# Reshaping a minibinder against a Chryseobacterium carboxymuconolactone decarboxylase

We started with a 69-residue, four-helix minibinder set against carboxymuconolactone decarboxylase from Chryseobacterium. Every structure and binding effect here was predicted by computer rather than measured.

Target: MSQRINAFAMGNKSVNALHTMGYHVENSSIDNSFLELLYFRVSQMNGCAFCLDMHSKQLRAKGETEQRIFLISAWRECSFYTAKEKAGLLWAEQLTALNGKEIAEEIYQEVSSQFSETEMVDLTMAIIAINSYNRVNIAFGAEVGSYQVPEKN

Starting design: MLTKKQRRLAEAMEQGNPEELYYYIKSYLKEKYGDNVSIEEFEKALDKISELVKKYGNDYEKIVEELYK

The binder's second helix lay across the target's Phe50, Met54 and Tyr133, while its third followed the target helix bearing Asn16, His19 and Tyr23. Its first helix reached loops near both ends of the target, and its fourth touched target Phe8.

Each mutant was built on the baseline, the best design up to that point, and compared with it. Replaced residues always belong to the binder.

## Asn17→Gln + Tyr24→His

Asn17, in a loop, touched target Phe50 and hydrogen-bonded to target Asn137. Tyr24, on helix 2, met the target's Pro150 and bonded to its Gln148 backbone. Modeled together, the replacements appeared to impair binding, so we kept the baseline. Both new residues still packed against the target, but both hydrogen bonds disappeared, and either loss could have mattered.

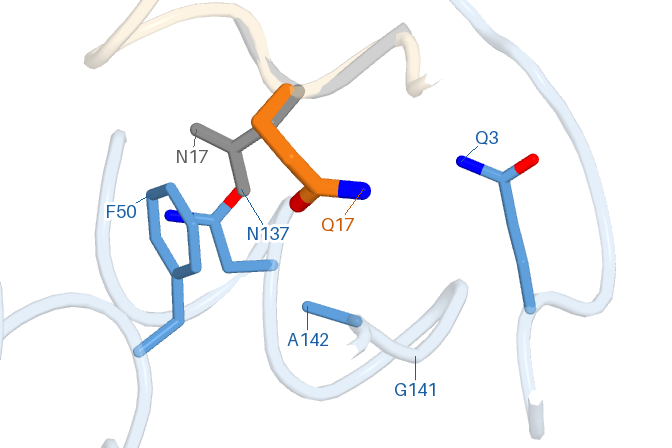
Asn17→Gln near target Phe50, Asn137 and Ala142, with the old side chain gray, the new one orange and target residues blue. Each close-up shows one of several predicted models, with close polar atoms joined by dashes; the description keeps to bonds found in a majority of the models.

## Lys26→Glu + Leu46→Glu

Lys26, on helix 2, touched the target's Tyr23 and formed a salt bridge with its Glu26. Leu46, on helix 3, rested against target Asn16 and His19. Predicted affinity turned out essentially unchanged, and the pair was set aside. The charge reversal broke the salt bridge, while Glu46 gained a hydrogen bond to target His19, so the effects may have offset each other.

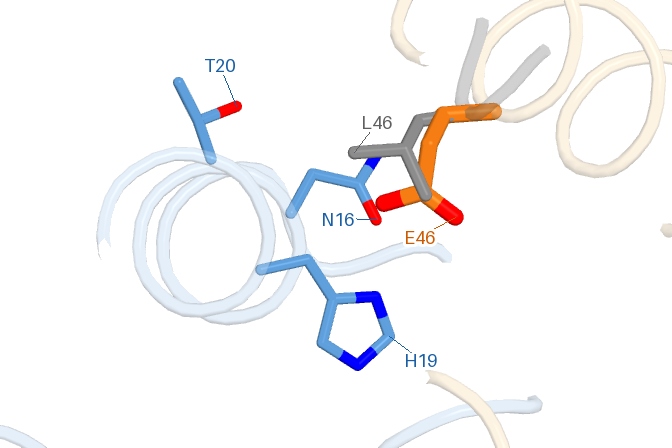
Leu46→Glu beside target Asn16, His19 and Thr20.

## Glu43→Asp

Glu43, on helix 3, leaned on target Thr20. The mutant's modeled grip was no tighter or looser than before, and the baseline stayed. The shorter acid hydrogen-bonded to that threonine, apparently an even trade for the packing.

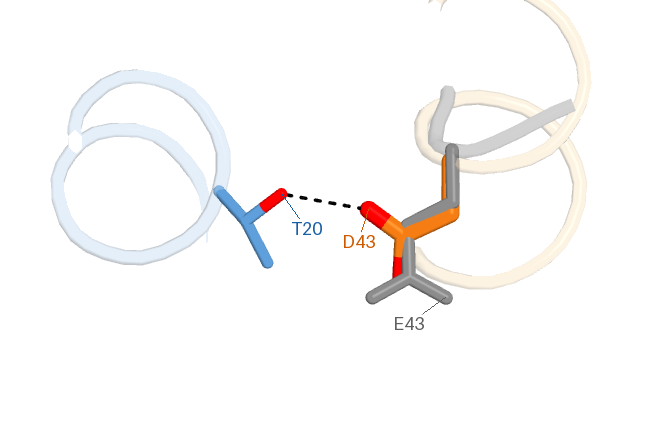
Glu43→Asp beside target Thr20.

## Arg8→Lys

Arg8, on helix 1, both packed against and hydrogen-bonded to target Gln148. The takeaway was that predicted binding held steady, so arginine remained. Lysine preserved the charge and the hydrogen bond, suggesting that the lost packing mattered little.

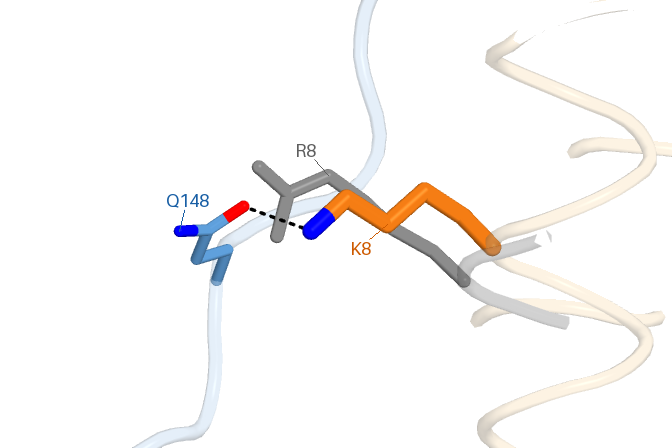
Arg8→Lys beside target Gln148.

## Gln15→Phe

Gln15, on helix 1, bonded to target Gln3 through its own backbone. The modeled replacement appeared to leave binding unaffected and was not kept. Phenylalanine made the same backbone bond, which probably explains why such a different side chain was tolerated.

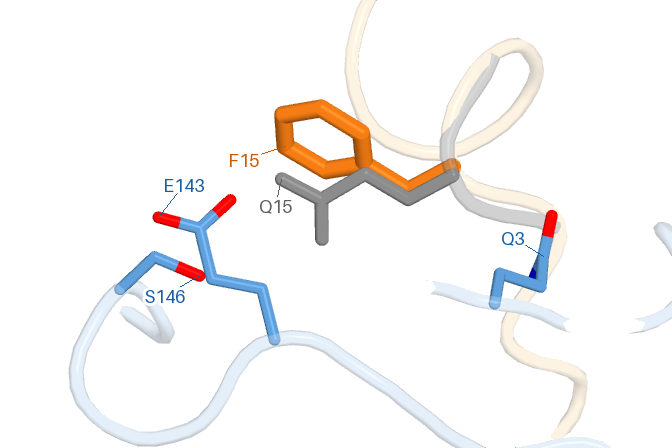
Gln15→Phe with target Gln3, Glu143 and Ser146.

## Met13→Ala

Met13, also on helix 1, lay against target Phe8 and made a backbone hydrogen bond to target Asn6. Computed affinity turned out far lower, and we kept methionine. Alanine still touched the ring but lost the backbone bond, and the binder's bonds to target Gln148 and Asn137 went too. Methionine's long hydrophobic side chain may have held this region in register.

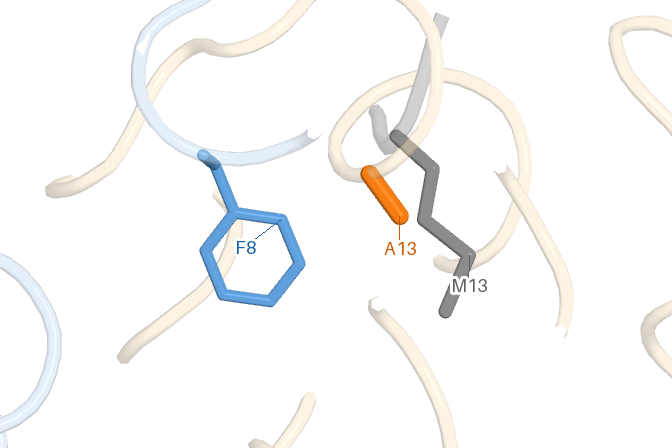
Met13→Ala beside target Phe8.

## Glu20→Ala + Phe42→Tyr

Glu20, on helix 2, touched target Phe50 and Tyr147. Phe42, on helix 3, covered target His19, Thr20 and Tyr23. This mutant's predicted grip was about as tight as before, leaving the baseline in place. Ala20 lost target Tyr147 and Tyr42 lost target Thr20, but the binder's Tyr23 picked up target Tyr147, perhaps compensating.

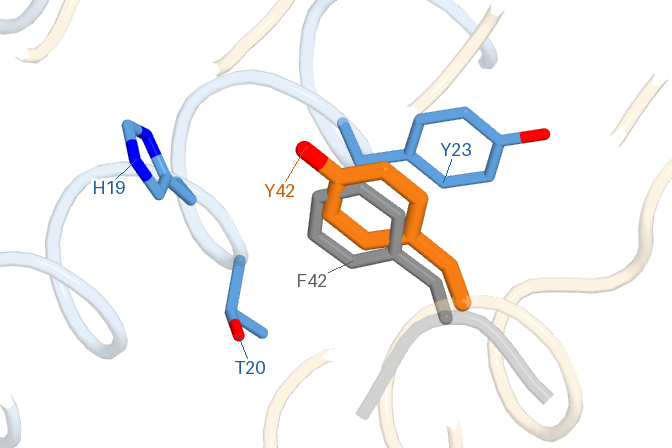
Phe42→Tyr against target His19, Thr20 and Tyr23.

## Glu19→Val + Tyr60→Phe

Glu19, on helix 2, sat against target Met54, His55 and Tyr133, hydrogen-bonding to target His55 and Asn137. Tyr60, on helix 4, touched target Phe8. Here the prediction was that binding improved, and this mutant became the baseline.

Val19 gave up those bonds and nestled among target Phe50, Met54 and Tyr133, while Phe60 stayed on target Phe8. Burying a charge is costly, so valine plausibly suited this oily patch better, though neither replacement was tested alone.

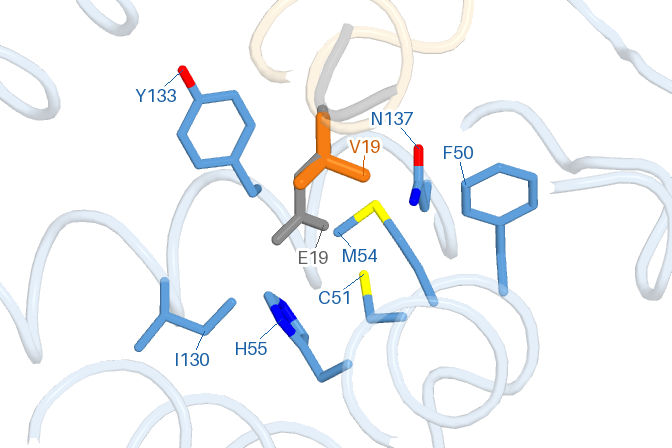
Glu19→Val among target Phe50, Met54, His55, Tyr133 and Asn137.

## Phe42→Tyr

In the new baseline, Phe42 touched target His19 and Tyr23. Modeled on its own, this replacement appeared to weaken binding and was dropped. Tyrosine kept both partners, although binder Tyr22 lost touch with target Tyr133. The contacts did not clearly explain the decline, and the earlier neutral result came with a second replacement on a different baseline.

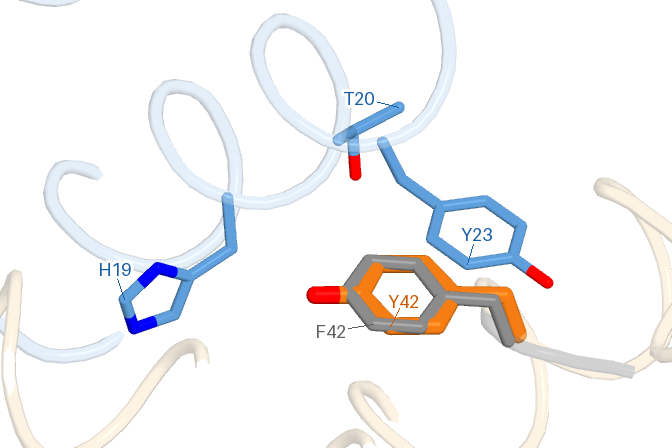
Phe42→Tyr near target His19, Thr20 and Tyr23.

## Tyr22→Ser

Tyr22, on helix 2, packed against target His19, Gly22, Tyr23, Glu26 and Tyr133. It also hydrogen-bonded to the target's Glu26 and its Gly22 and Tyr23 backbone. Predicted affinity came out much lower, so tyrosine stayed. Serine merely grazed target His19 and Tyr133. It kept a hydroxyl, but presumably needed the ring to fill the site and reach those polar partners.

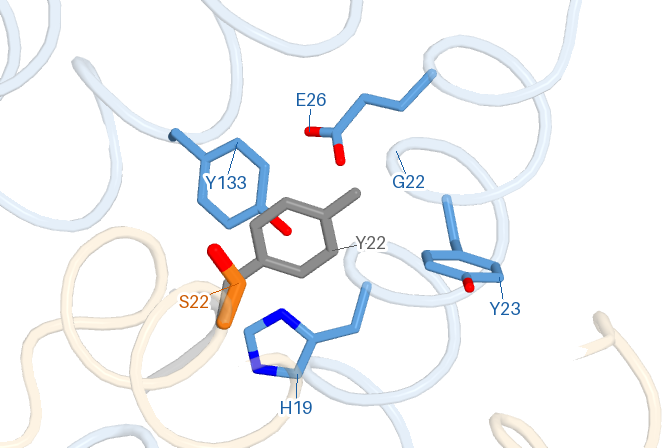
Tyr22→Ser among target His19, Gly22, Tyr23, Glu26 and Tyr133.

## Ile39→Val

Ile39, on helix 3, rested on target Tyr23 and His24. The mutant's computed grip matched the baseline's, and we retained isoleucine. Valine reached both partners, so the extra carbon seemed dispensable.

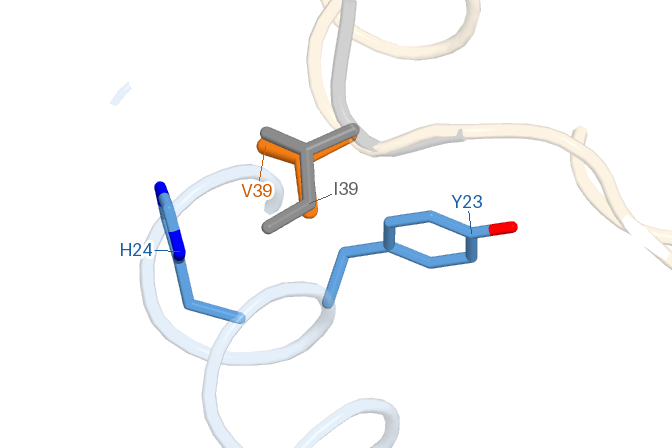
Ile39→Val against target Tyr23 and His24.

## Asn17→Ser

Asn17, just ahead of helix 2, still touched target Phe50 and bonded to target Asn137. The upshot was better predicted binding, and this mutant became the baseline.

Serine preserved both interactions. Nearby, the binder's Glu14 gained a backbone bond to target Gln3, and its Gln15 bonded to target Ser146 and the target Glu143 backbone. The smaller side chain may have let the end of helix 1 settle closer.

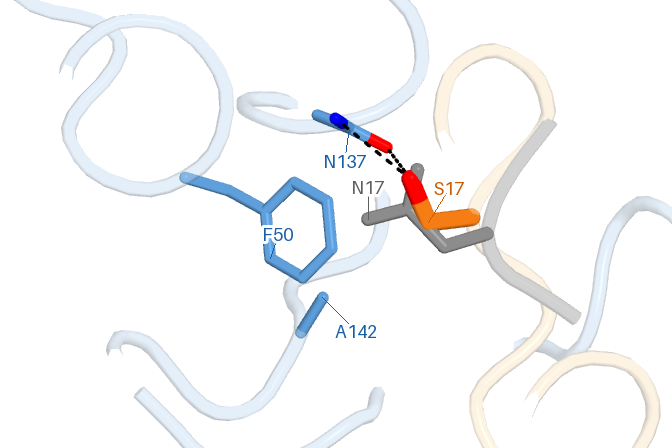
Asn17→Ser near target Phe50, Asn137 and Ala142.

## Arg8→Tyr + Pro18→His

Arg8 still bonded to target Gln148, and Pro18, at the start of helix 2, fitted against target Val15, Tyr133 and Val136. In the model, the pair appeared to impair binding severely, and it was discarded. Tyr8 packed without a hydrogen bond. His18 additionally reached target Ala7 and Phe8, but binder Ser17 lost its bond to target Asn137. Crowding at position 18 was plausible, though either replacement could have contributed.

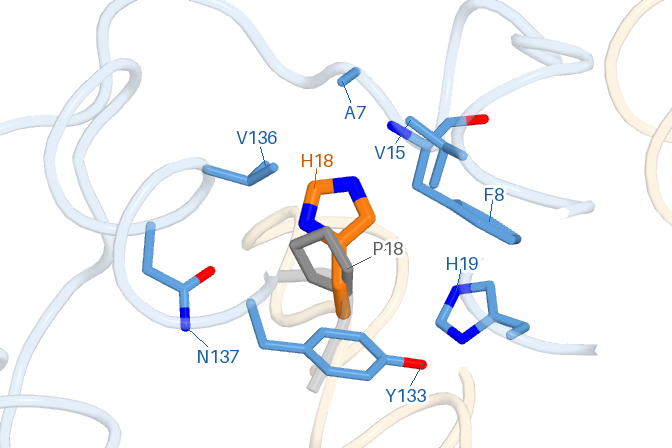
Pro18→His among target Ala7, Phe8, Val15, Tyr133 and Val136.

## Asn58→Trp

Asn58, in the loop before helix 4, only brushed target Ala9. Expected affinity turned out about the same, and the baseline stood. Tryptophan spread over target Asn6, Ala9 and Met10, so extra contact at this edge seemed to add little.

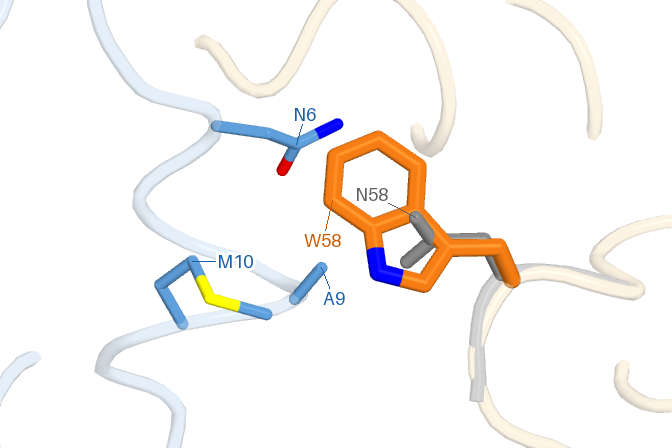
Asn58→Trp beside target Asn6, Ala9 and Met10.

## Tyr22→Lys + Leu46→Gln

Tyr22 held its broad network from target His19 to Glu26 and Tyr133. Leu46 touched target Asn16 and His19, with a backbone bond to the former. The mutant's predicted grip was far looser, and neither replacement was kept. Lys22 made only a salt bridge to target Glu26, while Gln46 left target His19 and bonded to target Thr20 and the Asn16 backbone. Given the serine result at position 22, losing the ring was the likelier cause, though glutamine may have contributed.

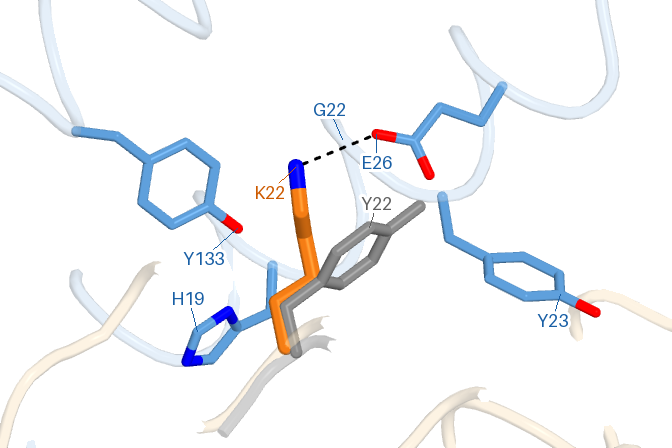
Tyr22→Lys among target His19, Gly22, Tyr23, Glu26 and Tyr133.

## Tyr24→Phe

Tyr24 now lay against target Tyr147 and Pro150 and bonded to the target Gln148 backbone. The message here was that predicted binding deteriorated, so tyrosine remained. Phenylalanine kept only the contact with target Pro150. The hydroxyl probably secured this target loop, consistent with the same bond's loss in the earlier mutant carrying His24.

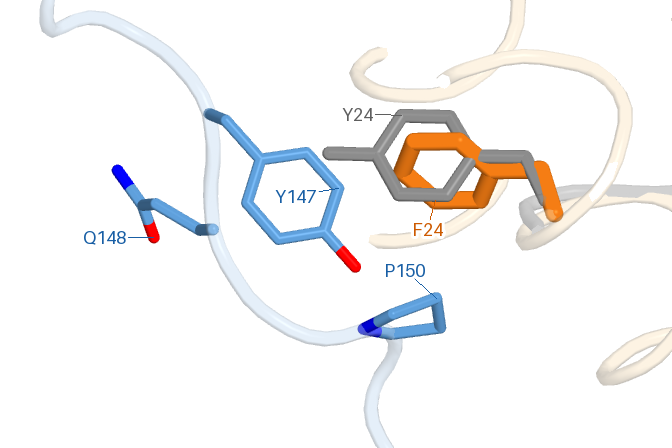
Tyr24→Phe beside target Tyr147, Gln148 and Pro150.

## Pro18→Leu

Pro18 occupied its niche among target Val15, Tyr133 and Val136. The modeled replacement appeared to damage binding greatly, and we kept proline. Like histidine, leucine also reached target Ala7 and Phe8, yet the binder lost its Glu14 bond to target Gln3 and its Gln15 bond to target Glu143. Both larger residues may have disturbed the fit, or lacked the rigidity proline gives the start of a helix.

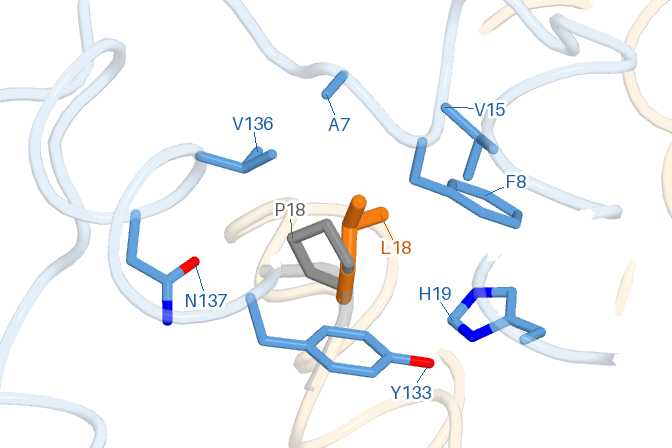
Pro18→Leu among target Ala7, Phe8, Val15, Tyr133 and Val136.

## Val19→Ala

Val19 sat among target Phe50, Met54 and Tyr133. Predicted affinity turned out much the same, and valine stayed. Alanine lost target Phe50 but kept the other two, suggesting that filling this patch completely was unnecessary.

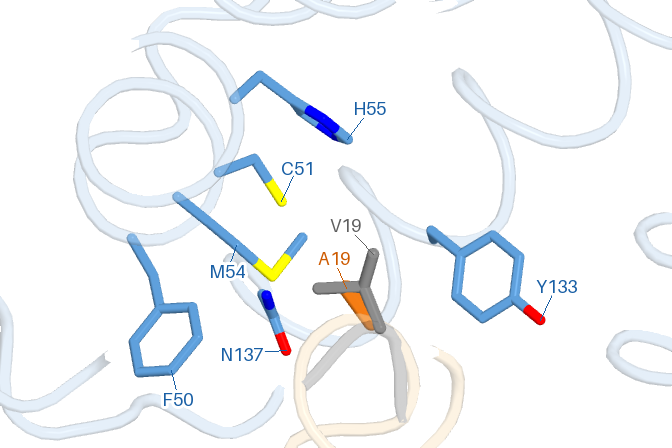
Val19→Ala near target Phe50, Met54 and Tyr133.

## The design and what this target wants

The best design carried Asn17→Ser + Glu19→Val + Tyr60→Phe. It was predicted to bind far better than the starting design, with a confidently modeled interface.

Final design: MLTKKQRRLAEAMEQGSPVELYYYIKSYLKEKYGDNVSIEEFEKALDKISELVKKYGNDFEKIVEELYK

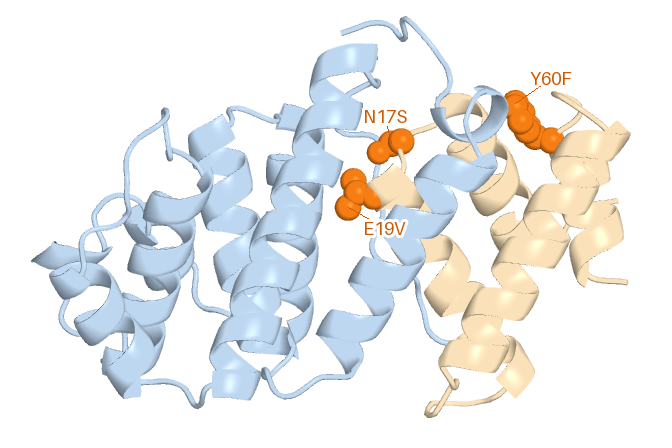
The whole final complex, with the target pale blue, the binder pale orange and side chains that differ from the start as orange spheres.

The predictions favored an interface built around the binder's second helix. Position 18 wanted compact, rigid proline against target Val15, Tyr133 and Val136. Position 22 wanted tyrosine for both packing and hydrogen bonding, and position 24 wanted tyrosine's hydroxyl for the target Gln148 backbone.

Around that core, the models preferred serine at binder position 17, bonded to target Asn137, methionine at 13 against target Phe8, and phenylalanine at 42 against target His19 and Tyr23. A small nonpolar residue suited position 19, although valine's gain came together with Phe60.

Binder positions 8, 39 and 43 tolerated conservative replacements, and 15 and 58 accepted aromatics, all without predicted benefit. The predictions argued against shrinking Met13, enlarging Pro18, removing Tyr22's ring or stripping Tyr24's hydroxyl, and against assuming that more contacts mean tighter binding.